The target is the recombination protein RecR.

Target sequence: MRDLLDVKRDPATLCVVEAPVDVMAIEQSASFRGHYYVLMGHLSPIDGIGPEQLGLDALCERFDAGEINEVILATNPTVEGEATAYYISERARSAEITVSRIAHGVPLGGELEYTDANTLAHALSGRTVMRE

Starting binder sequence: QSYSRYEKIEEYFSRGIDYTEFKLELVRKKSDDDDDDDDGEDEERRLRNMYDMYKAMYKEVKRALQ

All structures and binding changes described here are computed predictions, not laboratory measurements.

## Variant 1

The starting binder, our first parent, has no reliably modelled position on RecR, so its contacts are unknown. Do Y19I, M50A, M57Q and V61L affect how it binds?

They seem to: predicted binding weakens. The variant cannot be placed reliably either, so no contact explains the decline, and the mutations are dropped.

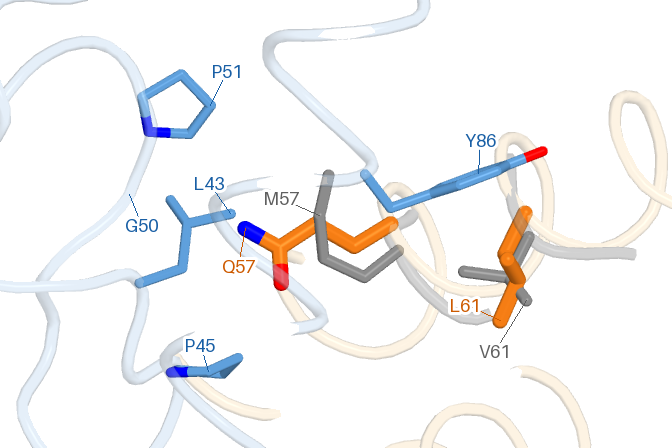
M57Q and V61L near target Leu43, Pro45 and Tyr86, with the parent overlaid on the variant's pose (old side chains gray, new ones orange, target residues blue). The close-ups each come from a single predicted structure, whose polar contacts are dashed; the text goes by what most predictions agree on, which may be fewer bonds.

## Variant 2

Binder Phe13, in helix 1, and Met53 and Val61, in helix 2, likewise have no assignable partners. Do F13N, M53W and V61I strengthen binding?

No, modelled binding gets weaker. Without a dependable complex the cause is unclear, and the starting binder remains the parent.

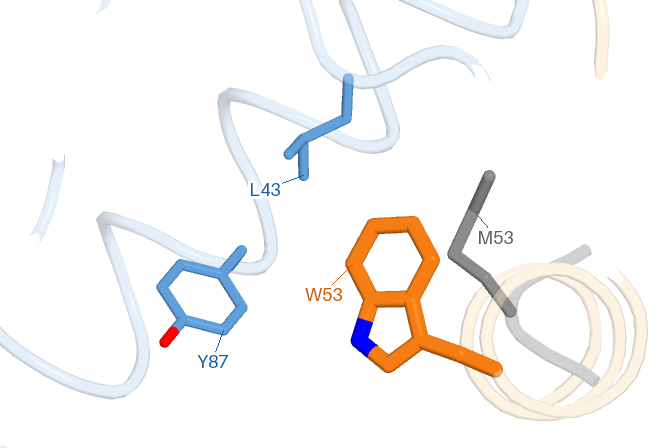
M53W near target Leu43 and Tyr87, with the parent overlaid on the variant's pose.

## Variant 3

Binder Ala64 sits near the end of helix 2, with no known contacts. Is A64K better, worse or the same for binding?

Better, by prediction. The binder now takes a defined position, with its Lys64 lying against target Tyr86 and forming a salt bridge to target Glu90. Lysine probably suits this spot because its long hydrocarbon stem can cover an aromatic ring while its charged tip reaches an acid. This apparently outweighs the nearby positive charge of target Arg93. A64K is carried forward.

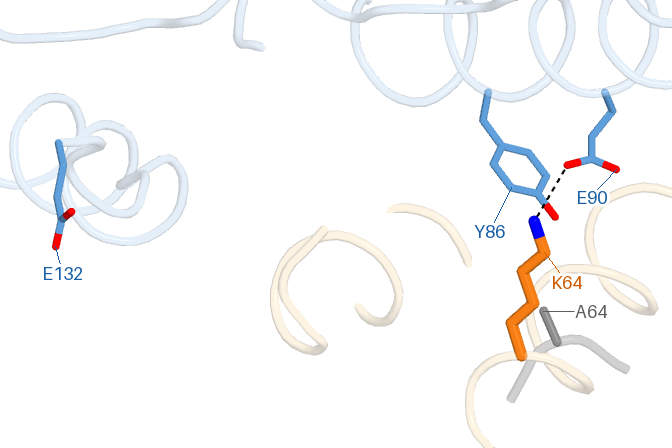
A64K with target Tyr86, Glu90 and Glu132.

## Variant 4

Binder Arg5 pairs with target Glu82. Binder Phe13 touches target Ala83 and Tyr86, binder Tyr54 meets target Pro45, and binder Met57 lies against target Tyr86 and Tyr87. Do R5L, F13W, Y54F and M57P give RecR a stronger partner?

No, a far weaker one is predicted, with no settled position, so the parent stays. Proline may distort helix 2, and leucine cannot keep the salt bridge, but the individual effects are not separated.

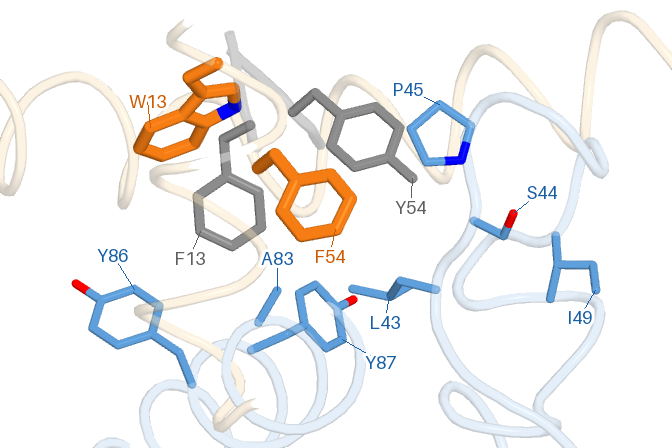
F13W and Y54F overlaid on the parent's pose, near target Pro45, Ala83 and Tyr86.

## Variant 5

Binder Glu21, in helix 1, makes no consistent contact with RecR. Does E21R cost anything in binding?

No, predicted binding holds. The arginine finds no steady partner either, which may be why the charge reversal is tolerated, although binder Met53 loses contact with target Leu43. With no clear gain, the mutation is not kept.

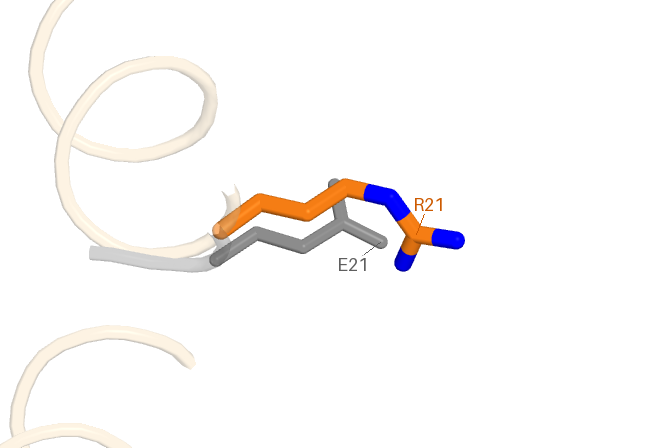
E21R, with no target residue near enough to draw.

## Variant 6

Along helix 1, binder Tyr6 touches target Tyr86, binder Lys8 grazes target Val79, and binder Phe13 rests on target Ala83 and Tyr86. Binder Tyr19 covers target Pro45 and Ile46, hydrogen bonding to the latter's backbone. Where does a variant with Y6F, K8I, F13W and Y19H land relative to the parent?

Far below it in predicted binding, and it is discarded. No clear docking survives. Tryptophan may be too bulky at position 13, as F13W also appears in variant 4, but other mutations accompany it both times.

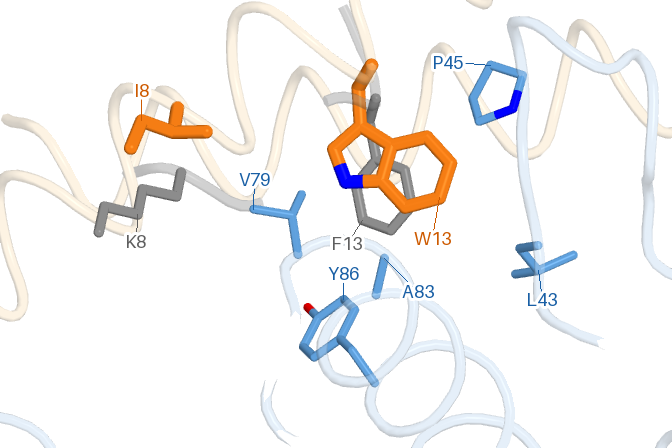
F13W and K8I near target Val79, Ala83 and Tyr86.

## Variant 7

Binder Arg5 forms a salt bridge with target Glu82, while binder Arg46 hydrogen bonds to the backbone of target Gly48 and touches target Gln53. Do R5Y and R46Q affect binding?

They appear to: computed binding weakens, and the binder's placement becomes uncertain. Losing either arginine's polar contacts could be responsible. The parent is retained.

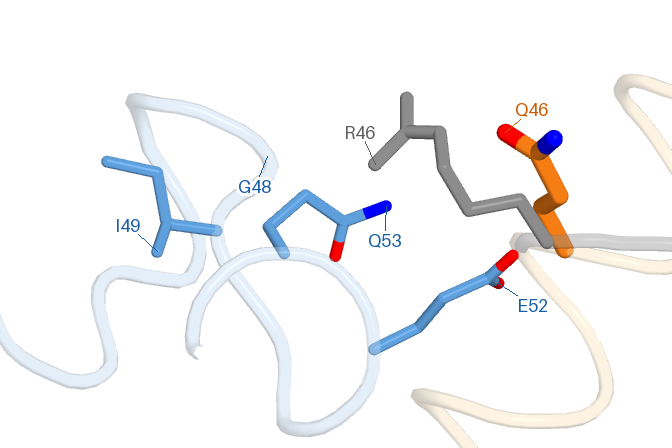
R46Q near target Gly48, Ile49, Glu52 and Gln53.

## Variant 8

Binder Tyr19 sits on target Pro45 and Ile46, with a hydrogen bond to the Ile46 backbone, and binder Val61 leans on target Tyr86. Do Y19I and V61L strengthen binding?

No, predicted binding gets much weaker, and no reliable complex emerges. Isoleucine gives up the hydrogen bond, and the longer leucine may crowd target Tyr86, but this pair cannot show which change matters. Neither is adopted here.

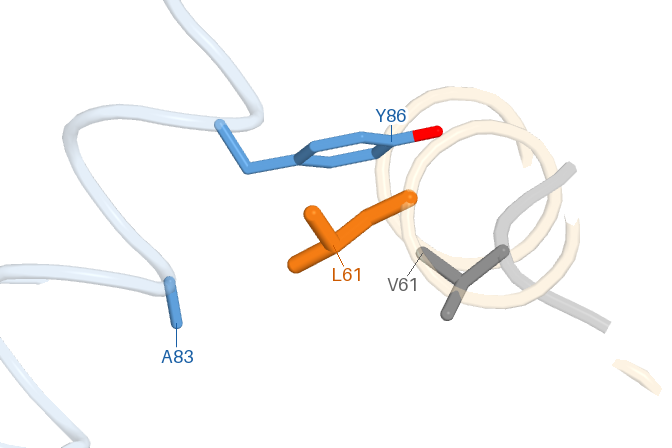
V61L overlaid on the parent's pose, beside target Ala83 and Tyr86.

## Variant 9

Binder Gly16 brushes target Pro45, and binder Arg45 pairs with target Glu52. Binder Arg46 engages target Gly48 and Gln53, and binder Met57 meets target Tyr86 and Tyr87. Is the combination of G16E, R45E, R46Q and M57L better, worse or the same?

Far worse in the model, which can no longer place the binder, so the set is rejected. The mutations make the binder more negative near target Glu52, so repulsion is plausible, as is crowding where glycine gains a side chain.

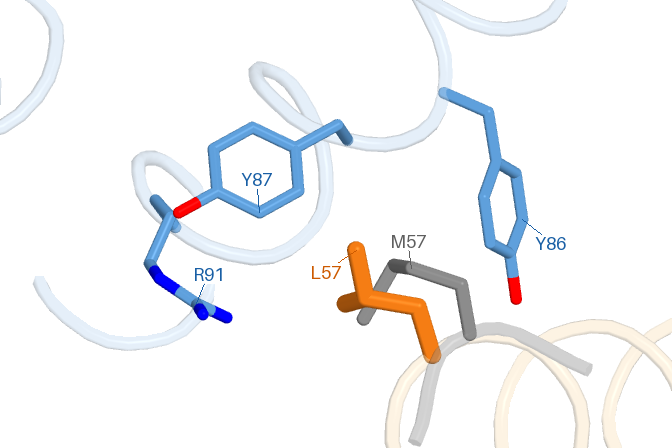
M57L overlaid on the parent's pose, near target Tyr86, Tyr87 and Arg91.

## Variant 10

Binder Tyr12 nestles among target Pro45, Val79, Glu80 and Ala83 and hydrogen bonds to the backbone of target Leu43. Binder Tyr54 also touches target Pro45. Do Y12R and Y54E make a stronger partner for RecR?

No, the expected binding is much weaker, with no defined interface. Both mutations replace a ring with a charge against a largely nonpolar surface, which probably sacrifices packing and makes burial costly. The parent stands.

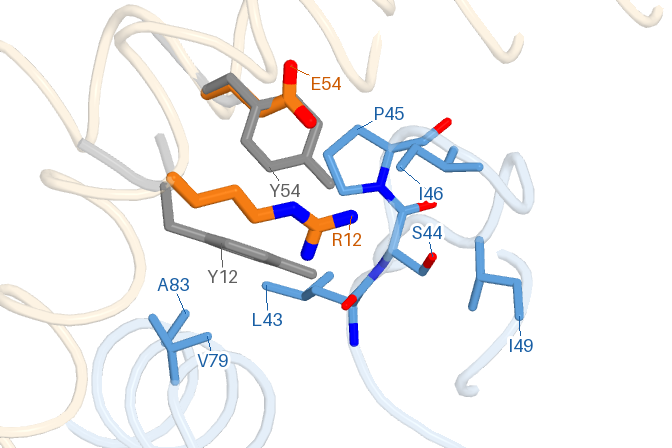
Y12R and Y54E overlaid on the parent's pose, near target Leu43, Pro45, Val79 and Ala83.

## Variant 11

Binder Tyr19 contacts target Pro45 and Ile46. In helix 2, binder Met53 lies among target Leu43, Pro51 and Tyr87, and binder Met57 spans target Tyr86 and Tyr87. Do Y19I, M53F and M57Q cost any binding?

No, they bring a large predicted gain, and this becomes the parent. Binder Ile19 keeps the packing without tyrosine's hydrogen bond, Phe53 keeps methionine's partners, and Gln57 touches only target Tyr87. Elsewhere, binder Lys23 gains hydrogen bonds to the backbone of target Pro45 and Ile46, as does binder Tyr54 to that of target Ser44.

A rigid phenyl ring may fill its hydrophobic site better than flexible methionine, though no single mutation can take the credit. Y19I is evidently acceptable in this setting, which turns suspicion in variants 1 and 8 toward V61L.

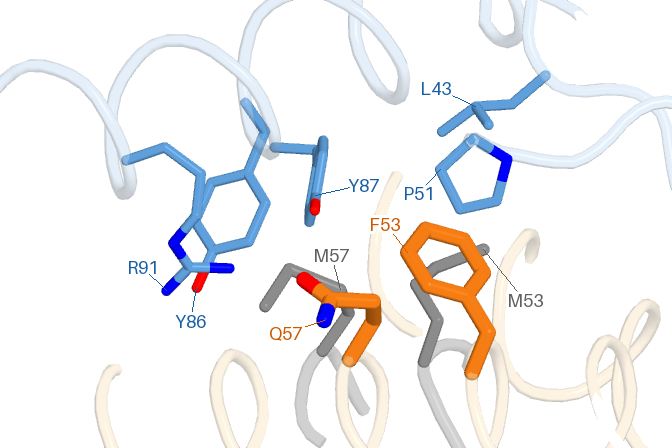
M53F and M57Q near target Leu43, Pro51, Tyr86 and Tyr87.

## Variant 12

Binder Glu11 has no regular partner, while binder Glu60 and Val61 both touch target Tyr86. Glu60 also forms a salt bridge with target Arg91, close to the like-charged target Glu90. Where do E11N, E60I and V61M leave the binder relative to the parent?

Far below it, by prediction, and without a trustworthy placement. The lost charge at position 60 or the longer side chain at 61 could each disturb the fit around target Tyr86. The mutations are dropped.

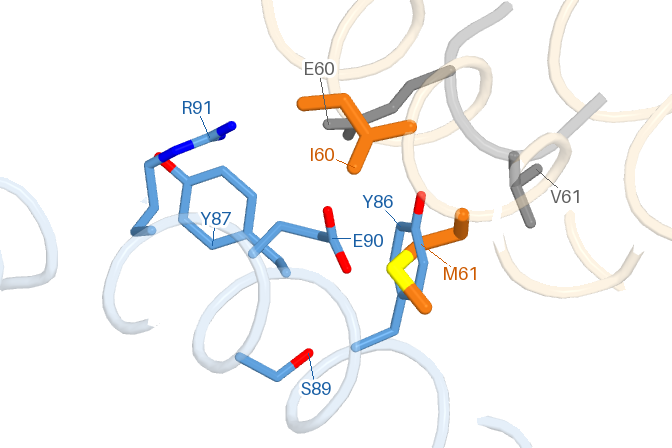
E60I and V61M overlaid on the parent's pose, near target Tyr86, Glu90 and Arg91.

## Variant 13

Binder Ile9 rests on target Glu82, Ala83 and Tyr86. Binder Tyr54 touches target Pro45 and hydrogen bonds to the backbone of target Ser44 and Ile49, and binder Lys64 engages target Tyr86 and Glu90. Do I9F, Y54H and K64R change binding?

It seems so: modelled binding weakens sharply, the docking becomes unclear, and the parent is kept. Phenylalanine may be too large for position 9, or histidine too short for tyrosine's hydrogen bonds. An effect of the arginine cannot be excluded.

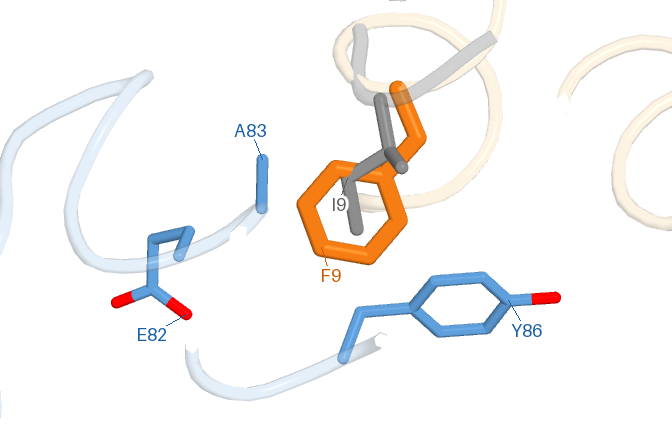
I9F with target Glu82, Ala83 and Tyr86.

## Variant 14

Binder Glu60 lies against target Tyr86, near target Glu90, and pairs with target Arg91. Does E60I alone strengthen binding?

No, predicted binding gets far weaker. Binder Ile60 only skims target Tyr86 and Glu90, and the salt bridge is gone. Binder Tyr54 also loses its bond to target Ser44, and binder Lys64 its packing against target Glu90. A branched, nonpolar side chain probably suits this charged patch poorly, and E60I is set aside.

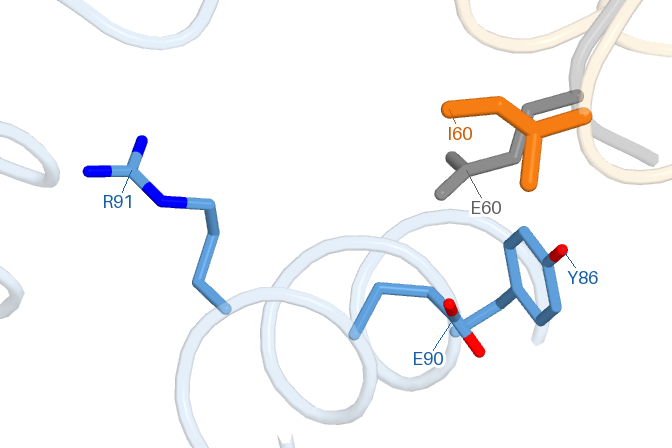
E60I with target Tyr86, Glu90 and Arg91.

## Variant 15

Binder Phe13 covers target Ala83 and Tyr86. Is F13H better, worse or the same as the parent?

Much worse, as computed, with no stable placement, so phenylalanine stays. Histidine is smaller and more polar, and this lone mutation suggests that the site needs a hydrophobic ring. That fits the earlier losses involving asparagine and, if size also matters, tryptophan.

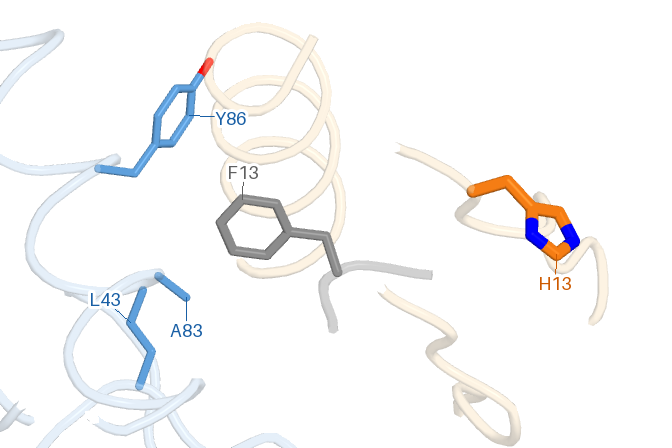
F13H overlaid on the parent's pose, near target Leu43, Ala83 and Tyr86.

## Variant 16

The parent's Glu60 still touches target Tyr86 and bridges to target Arg91. Does E60W offer RecR a stronger partner?

No, a far weaker one in the prediction, and its contacts cannot be assigned. Together with E60I, this suggests that hydrophobic bulk is a poor substitute for a charge beside target Glu90 and Arg91. The parent is unchanged.

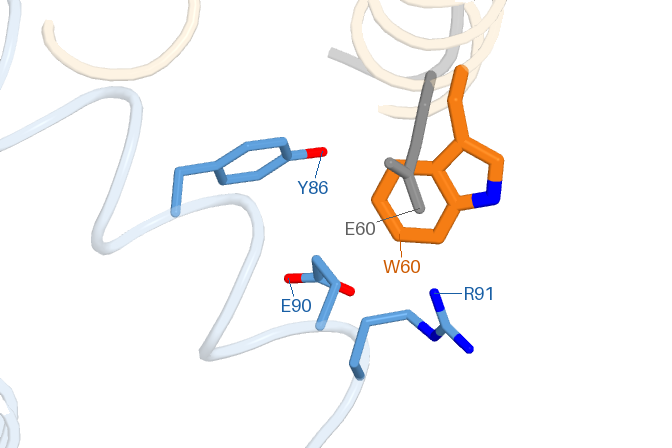
E60W with target Tyr86, Glu90 and Arg91.

## Variant 17

Binder Ile9 meets target Glu82, Ala83 and Tyr86. Binder Tyr12 sits among target Pro45, Val79, Glu80 and Ala83, hydrogen bonded to the backbone of target Leu43. Do I9L and Y12F cost anything?

No, predicted binding improves, and both are carried forward. Binder Leu9 keeps the same neighbors, while Phe12 retains the ring's contacts and trades the hydrogen bond for packing against target Leu43. Binder Tyr54 loses its bond to target Ser44, and binder Lys64 its packing against target Glu90, so neither contact seems essential. These conservative changes may fit the mostly nonpolar surface more closely, though their separate shares are unknown.

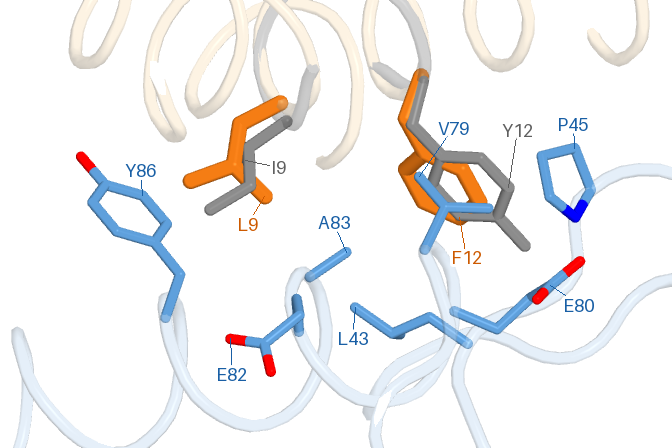
Y12F and I9L near target Leu43, Pro45, Val79, Ala83 and Tyr86.

## Variant 18

In this parent, binder Arg5, Glu7 and Glu25 in helix 1 and Asp52 in helix 2 make no lasting contact with RecR. Where does a variant with R5Y, E7R, E25Q and D52A land?

Above the parent in predicted binding, and it takes the parent's place. Binder Tyr5 lightly brushes target Glu82 and Tyr86, the other new residues find no steady partners, and binder Tyr6 and Glu60 lose contacts with target Tyr86. The contacts do not explain the gain. Removing negative charge may help against an acidic site, but that is conjecture.

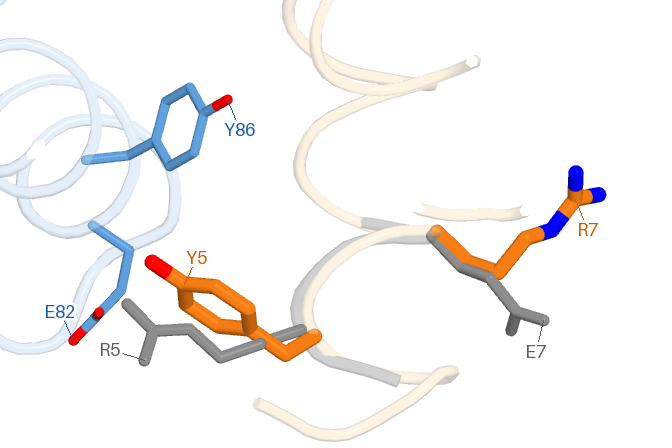
R5Y and E7R, shown with target Glu82 and Tyr86.

## Variant 19

Binder Leu26 and Ser31 have no consistent partners, binder Gln57 touches target Tyr87, and binder Glu60 now simply lies near the like-charged target Glu90. Do L26E, S31R, Q57M and E60K affect binding?

They do not appear to: predicted binding is about the same, so the parent stays. Binder Met57 reaches target Tyr86 as well as Tyr87, and binder Lys60 forms a salt bridge with target Glu90. However, binder Lys64 loses its own bridge to Glu90 and its contact with target Tyr86, and binder Arg46 loses its bond to target Gly48. The lysines may compete for the same acid, leaving gains and losses to cancel.

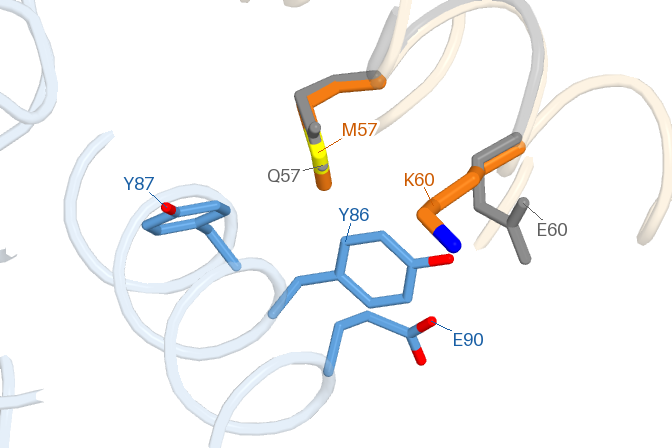
Q57M and E60K with target Tyr86, Tyr87 and Glu90.

## Which design comes out best?

Variant 18 does, with far better predicted binding than the start and a confidently modelled interface. It carries R5Y, E7R, I9L, Y12F, Y19I, E25Q, D52A, M53F, M57Q and A64K.

Final binder sequence: QSYSYYRKLEEFFSRGIDITEFKLQLVRKKSDDDDDDDDGEDEERRLRNMYAFYKAQYKEVKRKLQ

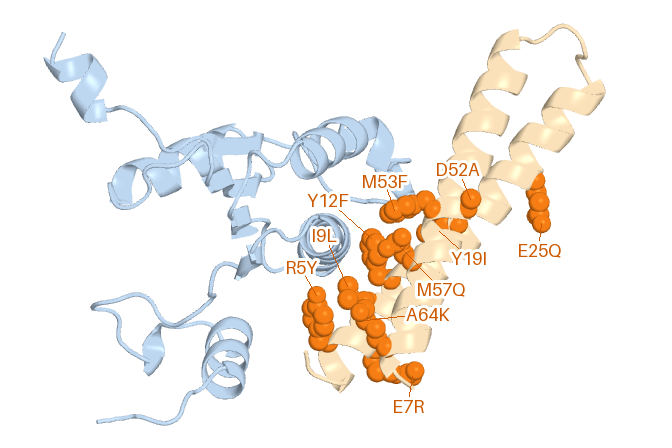
The final complex, with the target pale blue, the binder pale orange and side chains that differ from the start as orange spheres.

## What does RecR want from a binder?

The predictions favor a hydrophobic face shared between the binder's two helices. On helix 1, binder Leu9 and Phe13 cover target Ala83 and Tyr86, binder Phe12 reaches from target Leu43 and Pro45 across to Val79 and Ala83, and binder Ile19 meets target Pro45 and Ile46. On helix 2, an aromatic ring at position 53 fits among target Leu43, Pro51 and Tyr87. Around it, binder Met50 lies on target Gly48 and Ile49, glutamine or methionine at 57 meets target Tyr87, and a compact valine at 61 touches target Tyr86.

At the edges, the models favor polar side chains. Binder Lys23, Arg46 and Tyr54 hydrogen bond to the target backbone between Pro45 and Ile49. Binder Lys64, the only gain traced to a single mutation, lies against target Tyr86 and pairs with target Glu90. Position 60 appears to prefer a charged residue, although a set including lysine there brings no net benefit.

The clearest things to avoid, by prediction, are histidine at binder position 13 and hydrophobic residues at 60. Combined mutations also argue, less directly, against charges at 12 and 54, larger side chains at 9, 13 and 61, replacing Arg46, and proline within helix 2.